# Fitting a small helical binder to an FeS cluster biogenesis domain

How does a binder cover exposed aromatic rings without stranding the polar groups around them? That is the problem posed by this site on an FeS cluster biogenesis domain-containing protein from Alicyclobacillus. Burying nonpolar surface is generally favorable, but a polar group that gives up water needs a new partner.

Target sequence: MQTKIGIRLTDGAKRHLSAWQAEEPSTLFRIQASPACGGANWMLTPVENAWDSDTVVQIEGFSFVYSNFLEYLMEDVELDWLEDEDFDGPIFRVGDNRFGCA

Starting binder, 80 residues: SKYLSAREQGLYFRDVAKEVVKERGLENVTLDSFLKTARRVLKRKGVSEEKIDDFVRNARDMYENEGPGAFIMMIKMLLN

Computed backbone of the complex, before any changes:
């Protein structure tokens, strides 16, 4: 089966990524596993380059990069951006699960 | 080809992760134990030595670039 890229961006995510990209037009947004909060979590990290074992994809004018090892997790991912008193940052929803550490 | 596709890398990582956790438990997984299990599992699956070497190189590179915490988290996420 062809690898199906199912990364979806909310309006909040697009606003924050656009602001970053306006200042750094060549940014790649790396999706990584995070050891934080004692559990499964995801991070979004602006980087300049992909590594050899990465996949780079274009979604709605943004460049995303992730390790090939995560390939099977990228089929159904929503990137949102949450802003509240305790958290201001990216939130990932993978399938029915929400991943994010405030 | 001597090199793994992105799909092959993901598939093999998942298969090896399942085996190493089954053998040792997630808390006892190290890069070295993961790589030893990888060579055994992939050889058993008929993967060429060149592709096994490529997998091992890519796993070491990922571990060095992202760190041991991210490595373990990737394994955990693939098993849940």
């Amino acid at each position: 089966m062809q690898t199906k890229i199912g990364i979806r961006l909310t309006d909040g995510a697009k606003r924050h990524l656009s602001a970053w990209q306006a200042e750094e037009p060549s940014t790649l947004f790396r999706i990584q596993a995070s050891p934080a909060c004692g559990g499964a979590n995801w991070m979004l990290t602006p980087v300049e380059n992909a590594w050899d074992s990465d996949t780079v994809v274009q979604i709605e004018g943004f460049s995303f990069v992730y390790s090939n090892f995560l390939e099977y997790l990228m089929e159904d991912v929503e990137l949102d951006w949450l802003e509240d008193e305790d958290f201001d940052g990216p939130i990932f929803r993978v399938g029915d699960n929400r991943f994010g550490c405030a | 080809s001597k090199y793994l596709s992105a799909r092959e890398q993901g598939l093999y990582f998942r298969d090896v992760a399942k085996e190493v956790v089954k053998e040792r438990g997630l808390e006892n997984v190290t890069l070295d134990s993961f790589l030893k299990t990888a060579r055994r599992v992939l050889k058993r699956k008929g993967v060429s030595e060149e592709k096994i070497d490529d997998f091992v190189r890519n796993a070491r590179d990922m571990y060095e670039n992202e760190g041991p915490g991210a490595f373990i988290m990737m394994i955990k996420m693939l098993l849940n």

All the structures and binding outcomes here come from computation, and none has been measured.

At the start, binder helices 1 and 3 meet a target helix bearing N68, F69 and Y72. Helix 3 also reaches target R30, W51 and S53, while helix 4 lies along target A33 to A40. Every edit is to the binder, and each trial is compared with the template, the best design so far.

## The target's strand at A33 to P35

Trial 1. What does M73S+K76R do? In helix 4, M73 lies against target A33, S34, P35, G39 and A40, while K76 only grazes A40.

Prediction: The variant is a better predicted binder and becomes the template. S73 keeps contact with target A33 and S34 and hydrogen-bonds to the S34 backbone, while R76 rests on G39 and A40. A hydroxyl may suit that exposed backbone, but this trial cannot divide the credit.

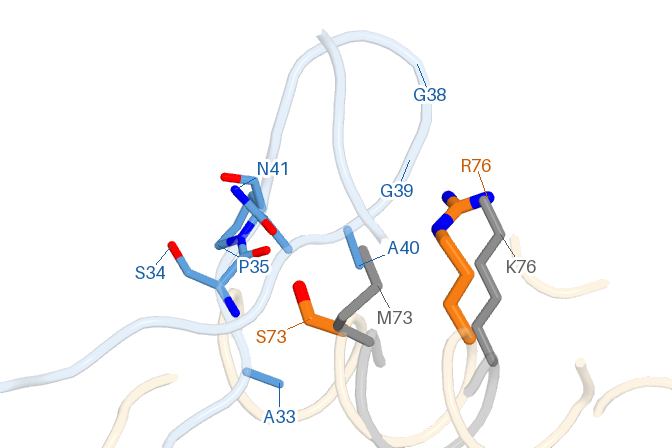
M73S+K76R near target A33 to P35 and G38 to N41, with old side chains gray, new ones orange and target residues blue. Each close-up shows one of several predicted models, with close polar atoms joined by dashes; some don't hold up in repeat predictions, and the text doesn't count them.

Trial 2. What follows from A59V+S73H? A59 in helix 3 touches target F69, and S73 holds its hydrogen bond to the target backbone.

Prediction: This is a far poorer predicted binder, with no reliable placement on the target. Both side chains grow, so crowding is possible, but neither edit can be singled out here.

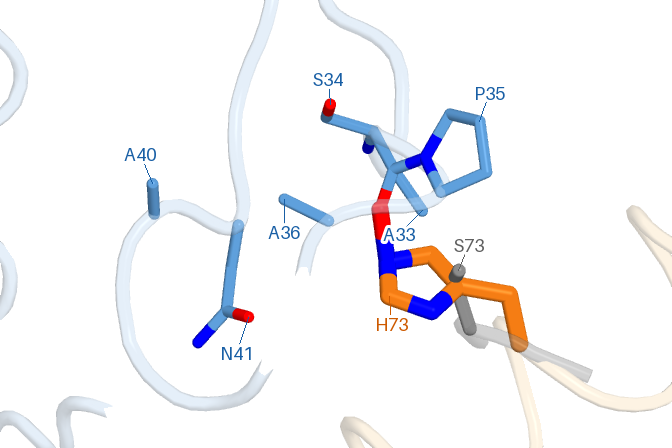
S73H beside target A33 to A36, A40 and N41.

## The binder's two ends

Trial 3. How does Q9M fare? Q9 in helix 1 hydrogen-bonds to target N68 and lies against N68 and F69.

Prediction: By the score, it is inferior. M9 touches the same residues without the hydrogen bond, and binder A6 and R14 gain contacts with target E71 and Y72. A polar neighbor may suit the N68 amide better than methionine does.

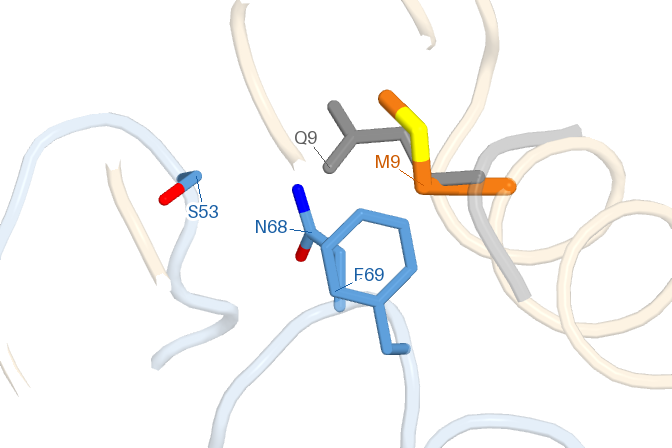
Q9M with target S53, N68 and F69.

Trial 4. What about N80H, at the binder's tail? N80 only brushes target F99.

Prediction: The variant is a poorer predicted binder. H80 brushes target N97 instead, and such faint contacts do not explain the drop.

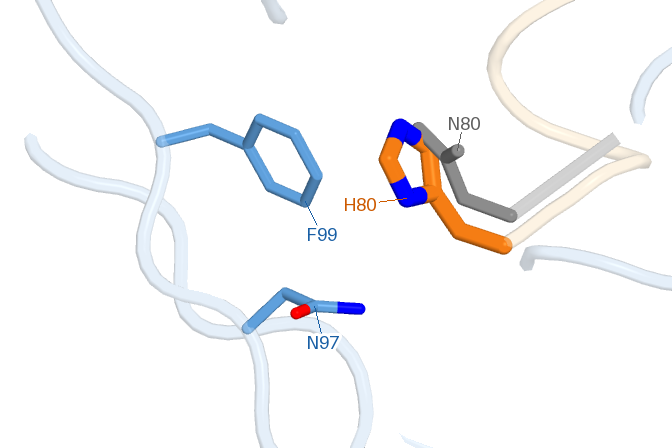
N80H near target N97 and F99.

Trial 5. What happens with A6S? The methyl group of A6, in helix 1, sits against target N68.

Prediction: The serine design is inferior by the score. S6 hydrogen-bonds to target T55 and N68 and touches E71. Elsewhere, binder R7 gains a salt bridge to target E75, Q9 loses its bond to N68, and N58 switches from target S53 to N68. The new bonds may not repay the cost of removing water from the hydroxyl.

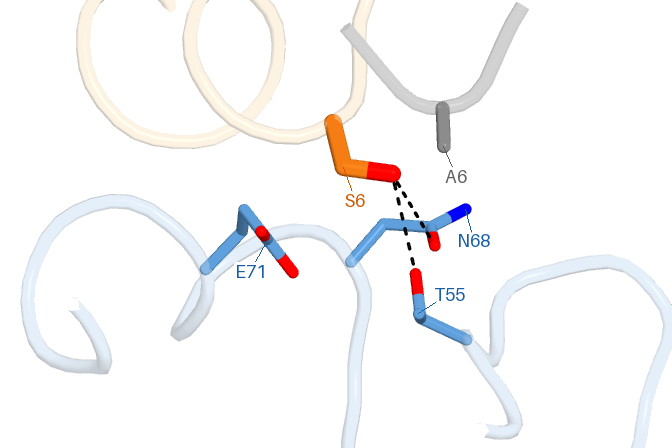
A6S among target T55, N68 and E71.

## The target's aromatic rings

Trial 6. How does N65H compare? N65 in helix 3 leans on target W51.

Prediction: It gives a better predicted binder and is carried forward. H65 also leans on W51, and its ring plausibly offers the indole a broader surface than an amide does. Binder R7, Q9 and N58 rearrange as they did with A6S, so those shifts alone are unlikely to explain the gain.

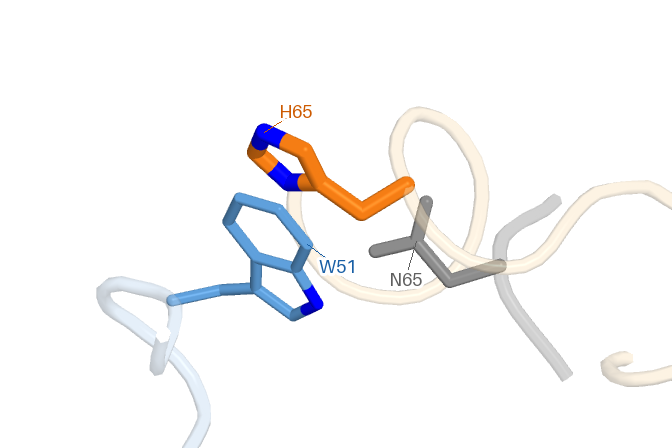
N65H against target W51.

Trial 7. What does L78H bring? In this template, L78 of helix 4 rests on target Y72.

Prediction: The variant is superior by the score and becomes the template. H78 keeps that packing and hydrogen-bonds to both target Y72 and the F69 backbone, while binder R14 also settles against Y72. Histidine probably suits this spot because it can cover a ring and satisfy nearby polar groups, which leucine cannot do.

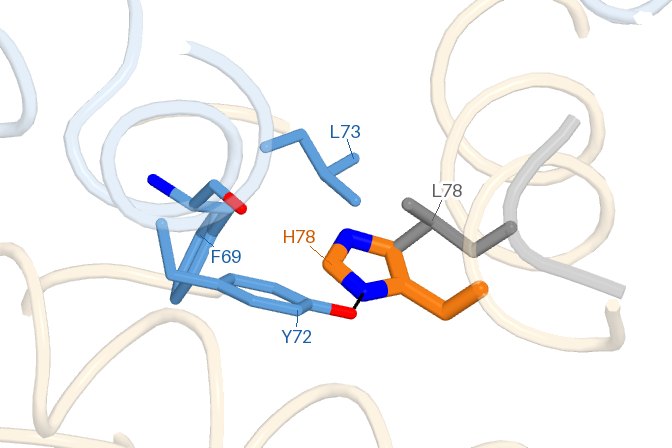
L78H with target F69, Y72 and L73.

Trial 8. What is the effect of F13Y+M62S? F13 in helix 1 and M62 in helix 3 both press on target F69, and the M62 backbone hydrogen-bonds to target S53.

Prediction: The result is a far poorer predicted binder. Y13 stays on F69, but S62 hardly reaches it, and binder N58 and D61 lose hydrogen bonds to the target. Thinner nonpolar cover on F69 is a likely cause, although the added tyrosine hydroxyl could also be responsible.

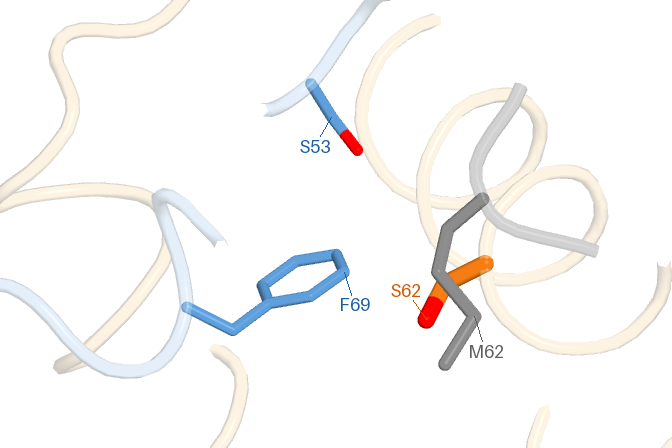
M62S near target S53 and F69.

## Around the central patch

Trial 9. What comes of M77I? M77 in helix 4 spans target A33, S34, P35 and A40.

Prediction: The two designs are about level, so the template stays. I77 gives up A40 but keeps the other contacts, and binder S73 moves against P35. A branched nonpolar side chain apparently covers this patch adequately.

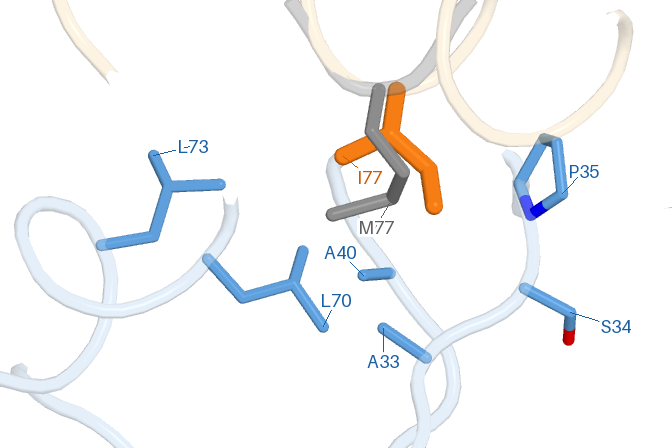
M77I among target A33 to P35, A40, L70 and L73.

Trial 10. How does the interface respond to R7L? R7 in helix 1 lies on target Y72 and forms a salt bridge with E75.

Prediction: By the score, the variant is far inferior. L7 still touches Y72 but cannot pair with E75, and binder N58 and D61 lose hydrogen bonds. Arginine's combination of reach, flat surface and positive charge probably suits an aromatic ring beside an acid.

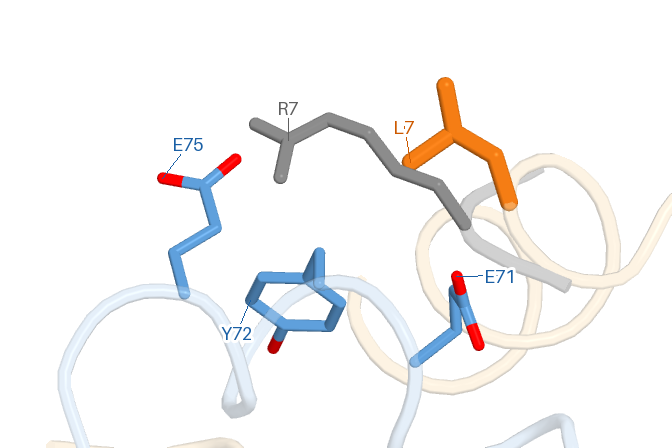
R7L beside target E71, Y72 and E75.

Trial 11. What does N58Q, one carbon longer, change? N58 in helix 3 touches target S53 and F69 and hydrogen-bonds to N68.

Prediction: It makes a poorer predicted binder. Q58 retains only the S53 contact, and the backbone bond from binder M62 to S53 disappears. The longer side chain seems to fit this junction less well.

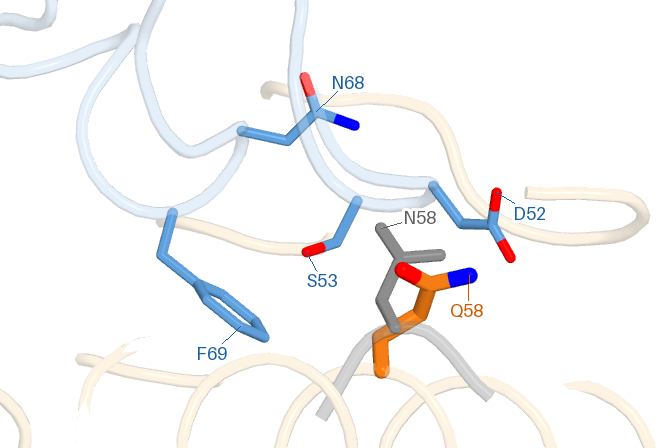
N58Q with target D52, S53, N68 and F69.

Trial 12. Where does A59E+M77L lead? A59 now just skims target F69, while M77 covers target A33 to P35 and A40.

Prediction: The pair is far inferior by the score, and no dependable pose emerges. Since isoleucine is tolerated at 77, a charge beside F69 is the likelier culprit, but leucine has a different shape and neither edit is tested alone.

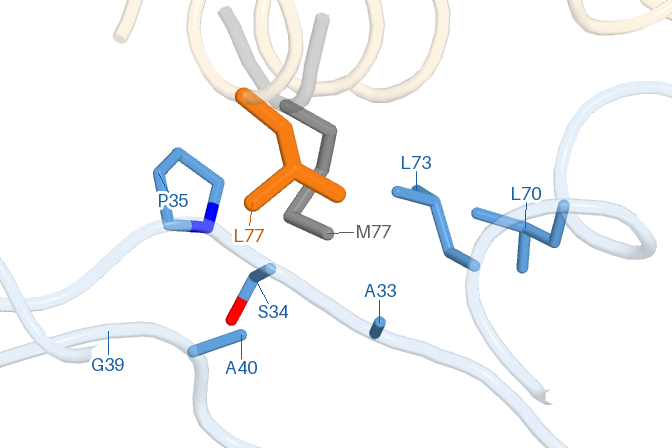
M77L laid onto the earlier design's pose, near target A33 to P35, G39, A40, L70 and L73.

Trial 13. What happens with R7W? Again, the residue replaced is the arginine that meets target Y72 and E75.

Prediction: This is a far poorer predicted binder. W7 touches target Y72 and T3, the binder shifts, and its M62 backbone loses the bond to target S53. Like leucine, tryptophan offers packing without charge, which suggests that covering Y72 is not enough.

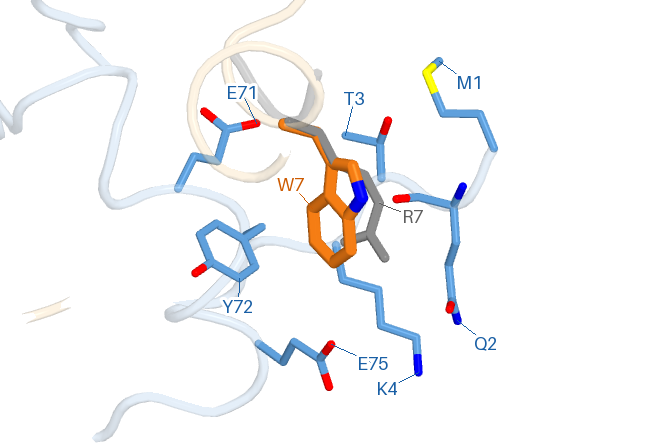
R7W near target M1 to K4, E71, Y72 and E75.

## Along binder helices 3 and 4

Trial 14. Does E49Q matter? E49 in helix 3 has no lasting contact with the target.

Prediction: The score hardly moves, and the edit is not kept. Q49 makes no steady contact either, consistent with a position outside the interface.

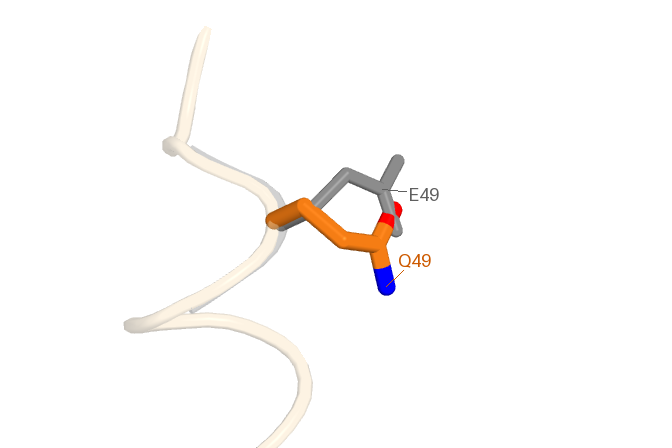
E49Q, with no target residue close enough to draw.

Trial 15. What about the same substitution in E66Q? E66 in helix 3 forms a salt bridge with target R30.

Prediction: The variant is about as good a predicted binder as the template, which stays. Q66 only grazes target R30, Q32, D54 and S67. The bridge seems to add little, perhaps because water competes for both charges.

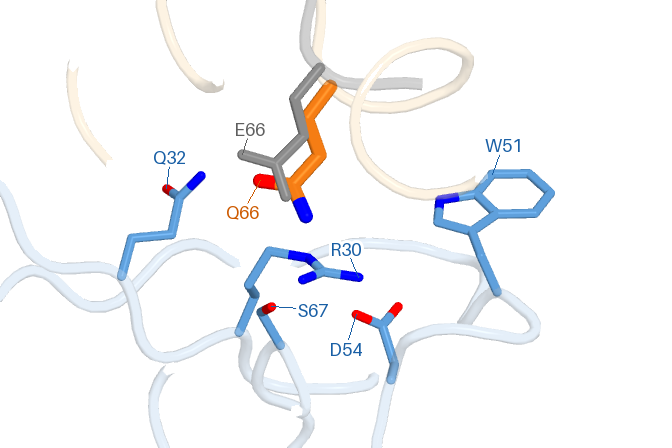
E66Q among target R30, Q32, W51, D54 and S67.

Trial 16. What does the reversion R76K do? R76 now rests on target P35.

Prediction: It is essentially tied with the template and is not adopted. K76 rests on P35 too, so either long basic side chain appears to serve. This hints that M73S drove the gain in trial 1, though the template has since changed.

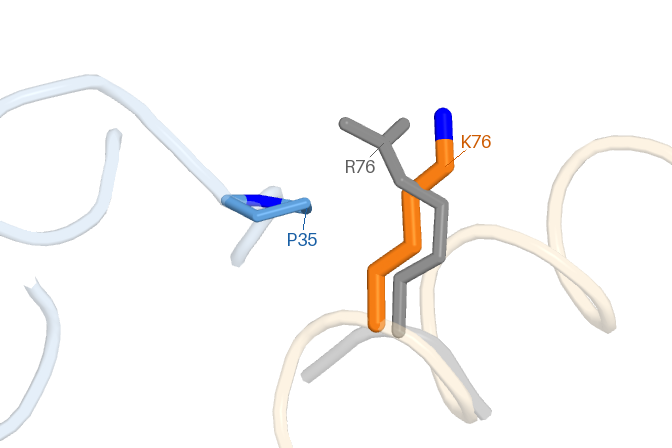
R76K against target P35.

Trial 17. How does N58L+S73M fare? N58 touches target S53 and F69 and bonds to N68, while S73 now only skims P35.

Prediction: There is little difference by the score, and the template stands. L58 lies on target D52 and S53, and M73 on S34 and P35. Binder R57 gains a salt bridge to D52 and Q9 a hydrogen bond to N68, while R7 loses its bridge to E75. Gains and losses may cancel, leaving each edit's effect unknown.

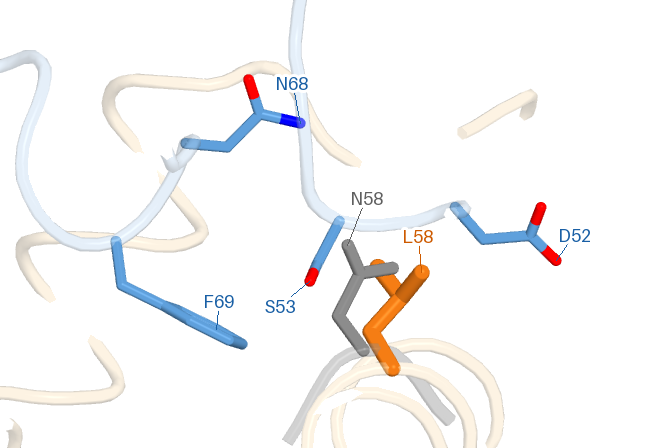
N58L near target D52, S53, N68 and F69.

Trial 18. And what of S73Y alone? The serine it replaces makes only that faint contact with target P35.

Prediction: The variant is a poorer predicted binder, even though Y73 lies against both target S34 and P35. A rigid ring may fit this strand less easily than small serine or flexible methionine.

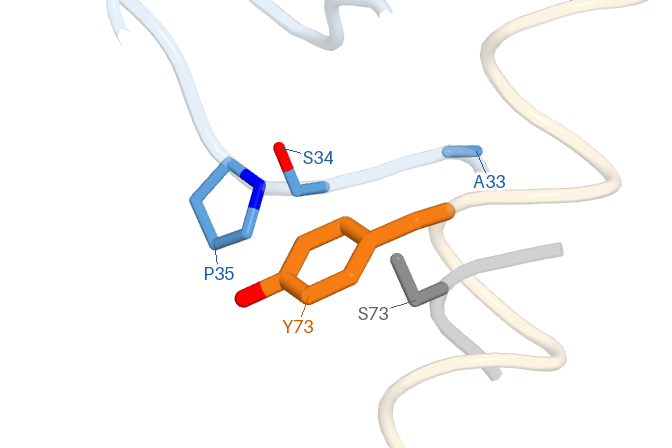
S73Y beside target A33, S34 and P35.

Trial 19. What does A59V do by itself? A59 is barely in reach of target F69.

Prediction: It comes out about even and is not kept. V59 packs against F69, and hydrogen bonding to target N68 passes from binder N58 to Q9. Valine's tolerance points toward S73H as the trouble in trial 2, although that template was different.

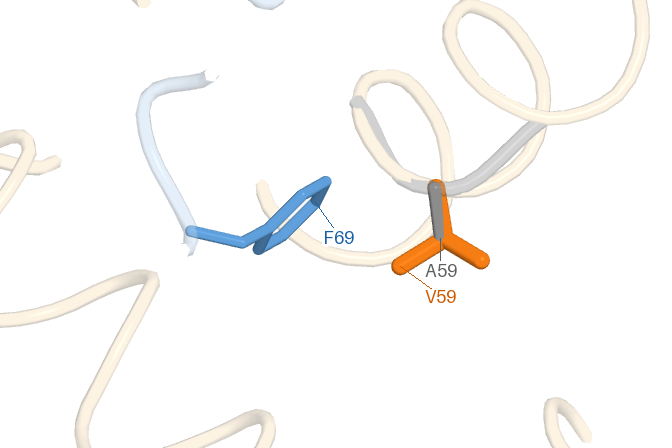
A59V next to target F69.

## What this target wants

The best design carries N65H+M73S+K76R+L78H. It is a far better predicted binder than the start, and its interface is modelled with confidence.

Final sequence: SKYLSAREQGLYFRDVAKEVVKERGLENVTLDSFLKTARRVLKRKGVSEEKIDDFVRNARDMYEHEGPGAFISMIRMHLN

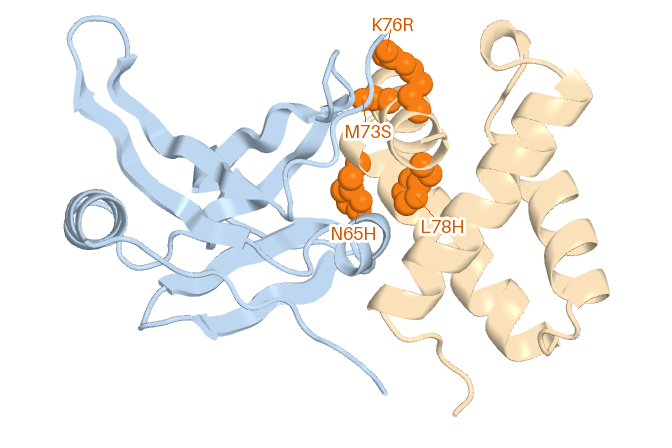
The whole final complex, with the target pale blue, the binder pale orange and side chains that differ from the start as orange spheres.

The predictions favor nonpolar cover on target F69, supplied by binder F13, F55, M62 and M74, with alanine or valine at 59. At the target's other rings they favor side chains that combine packing with polarity: histidine at 65 on W51, histidine at 78 on Y72, and arginine at 7 between Y72 and E75. Near target N68, they prefer alanine at 6, glutamine at 9 and asparagine over glutamine at 58.

Along target A33 to P35, the predictions support serine at binder position 73, arginine or lysine at 76, and methionine or isoleucine at 77. The negative charges at 49 and 66 appear dispensable.

They argue against leucine or tryptophan at 7, tyrosine and probably histidine at 73, and histidine at 80. F13Y+M62S and A59E+M77L are also combinations to avoid, though the blame within each pair is unresolved. An added hydrogen bond or contact does not by itself make a better predicted binder: the side chain has to suit both the shape and the polarity of the surface it covers.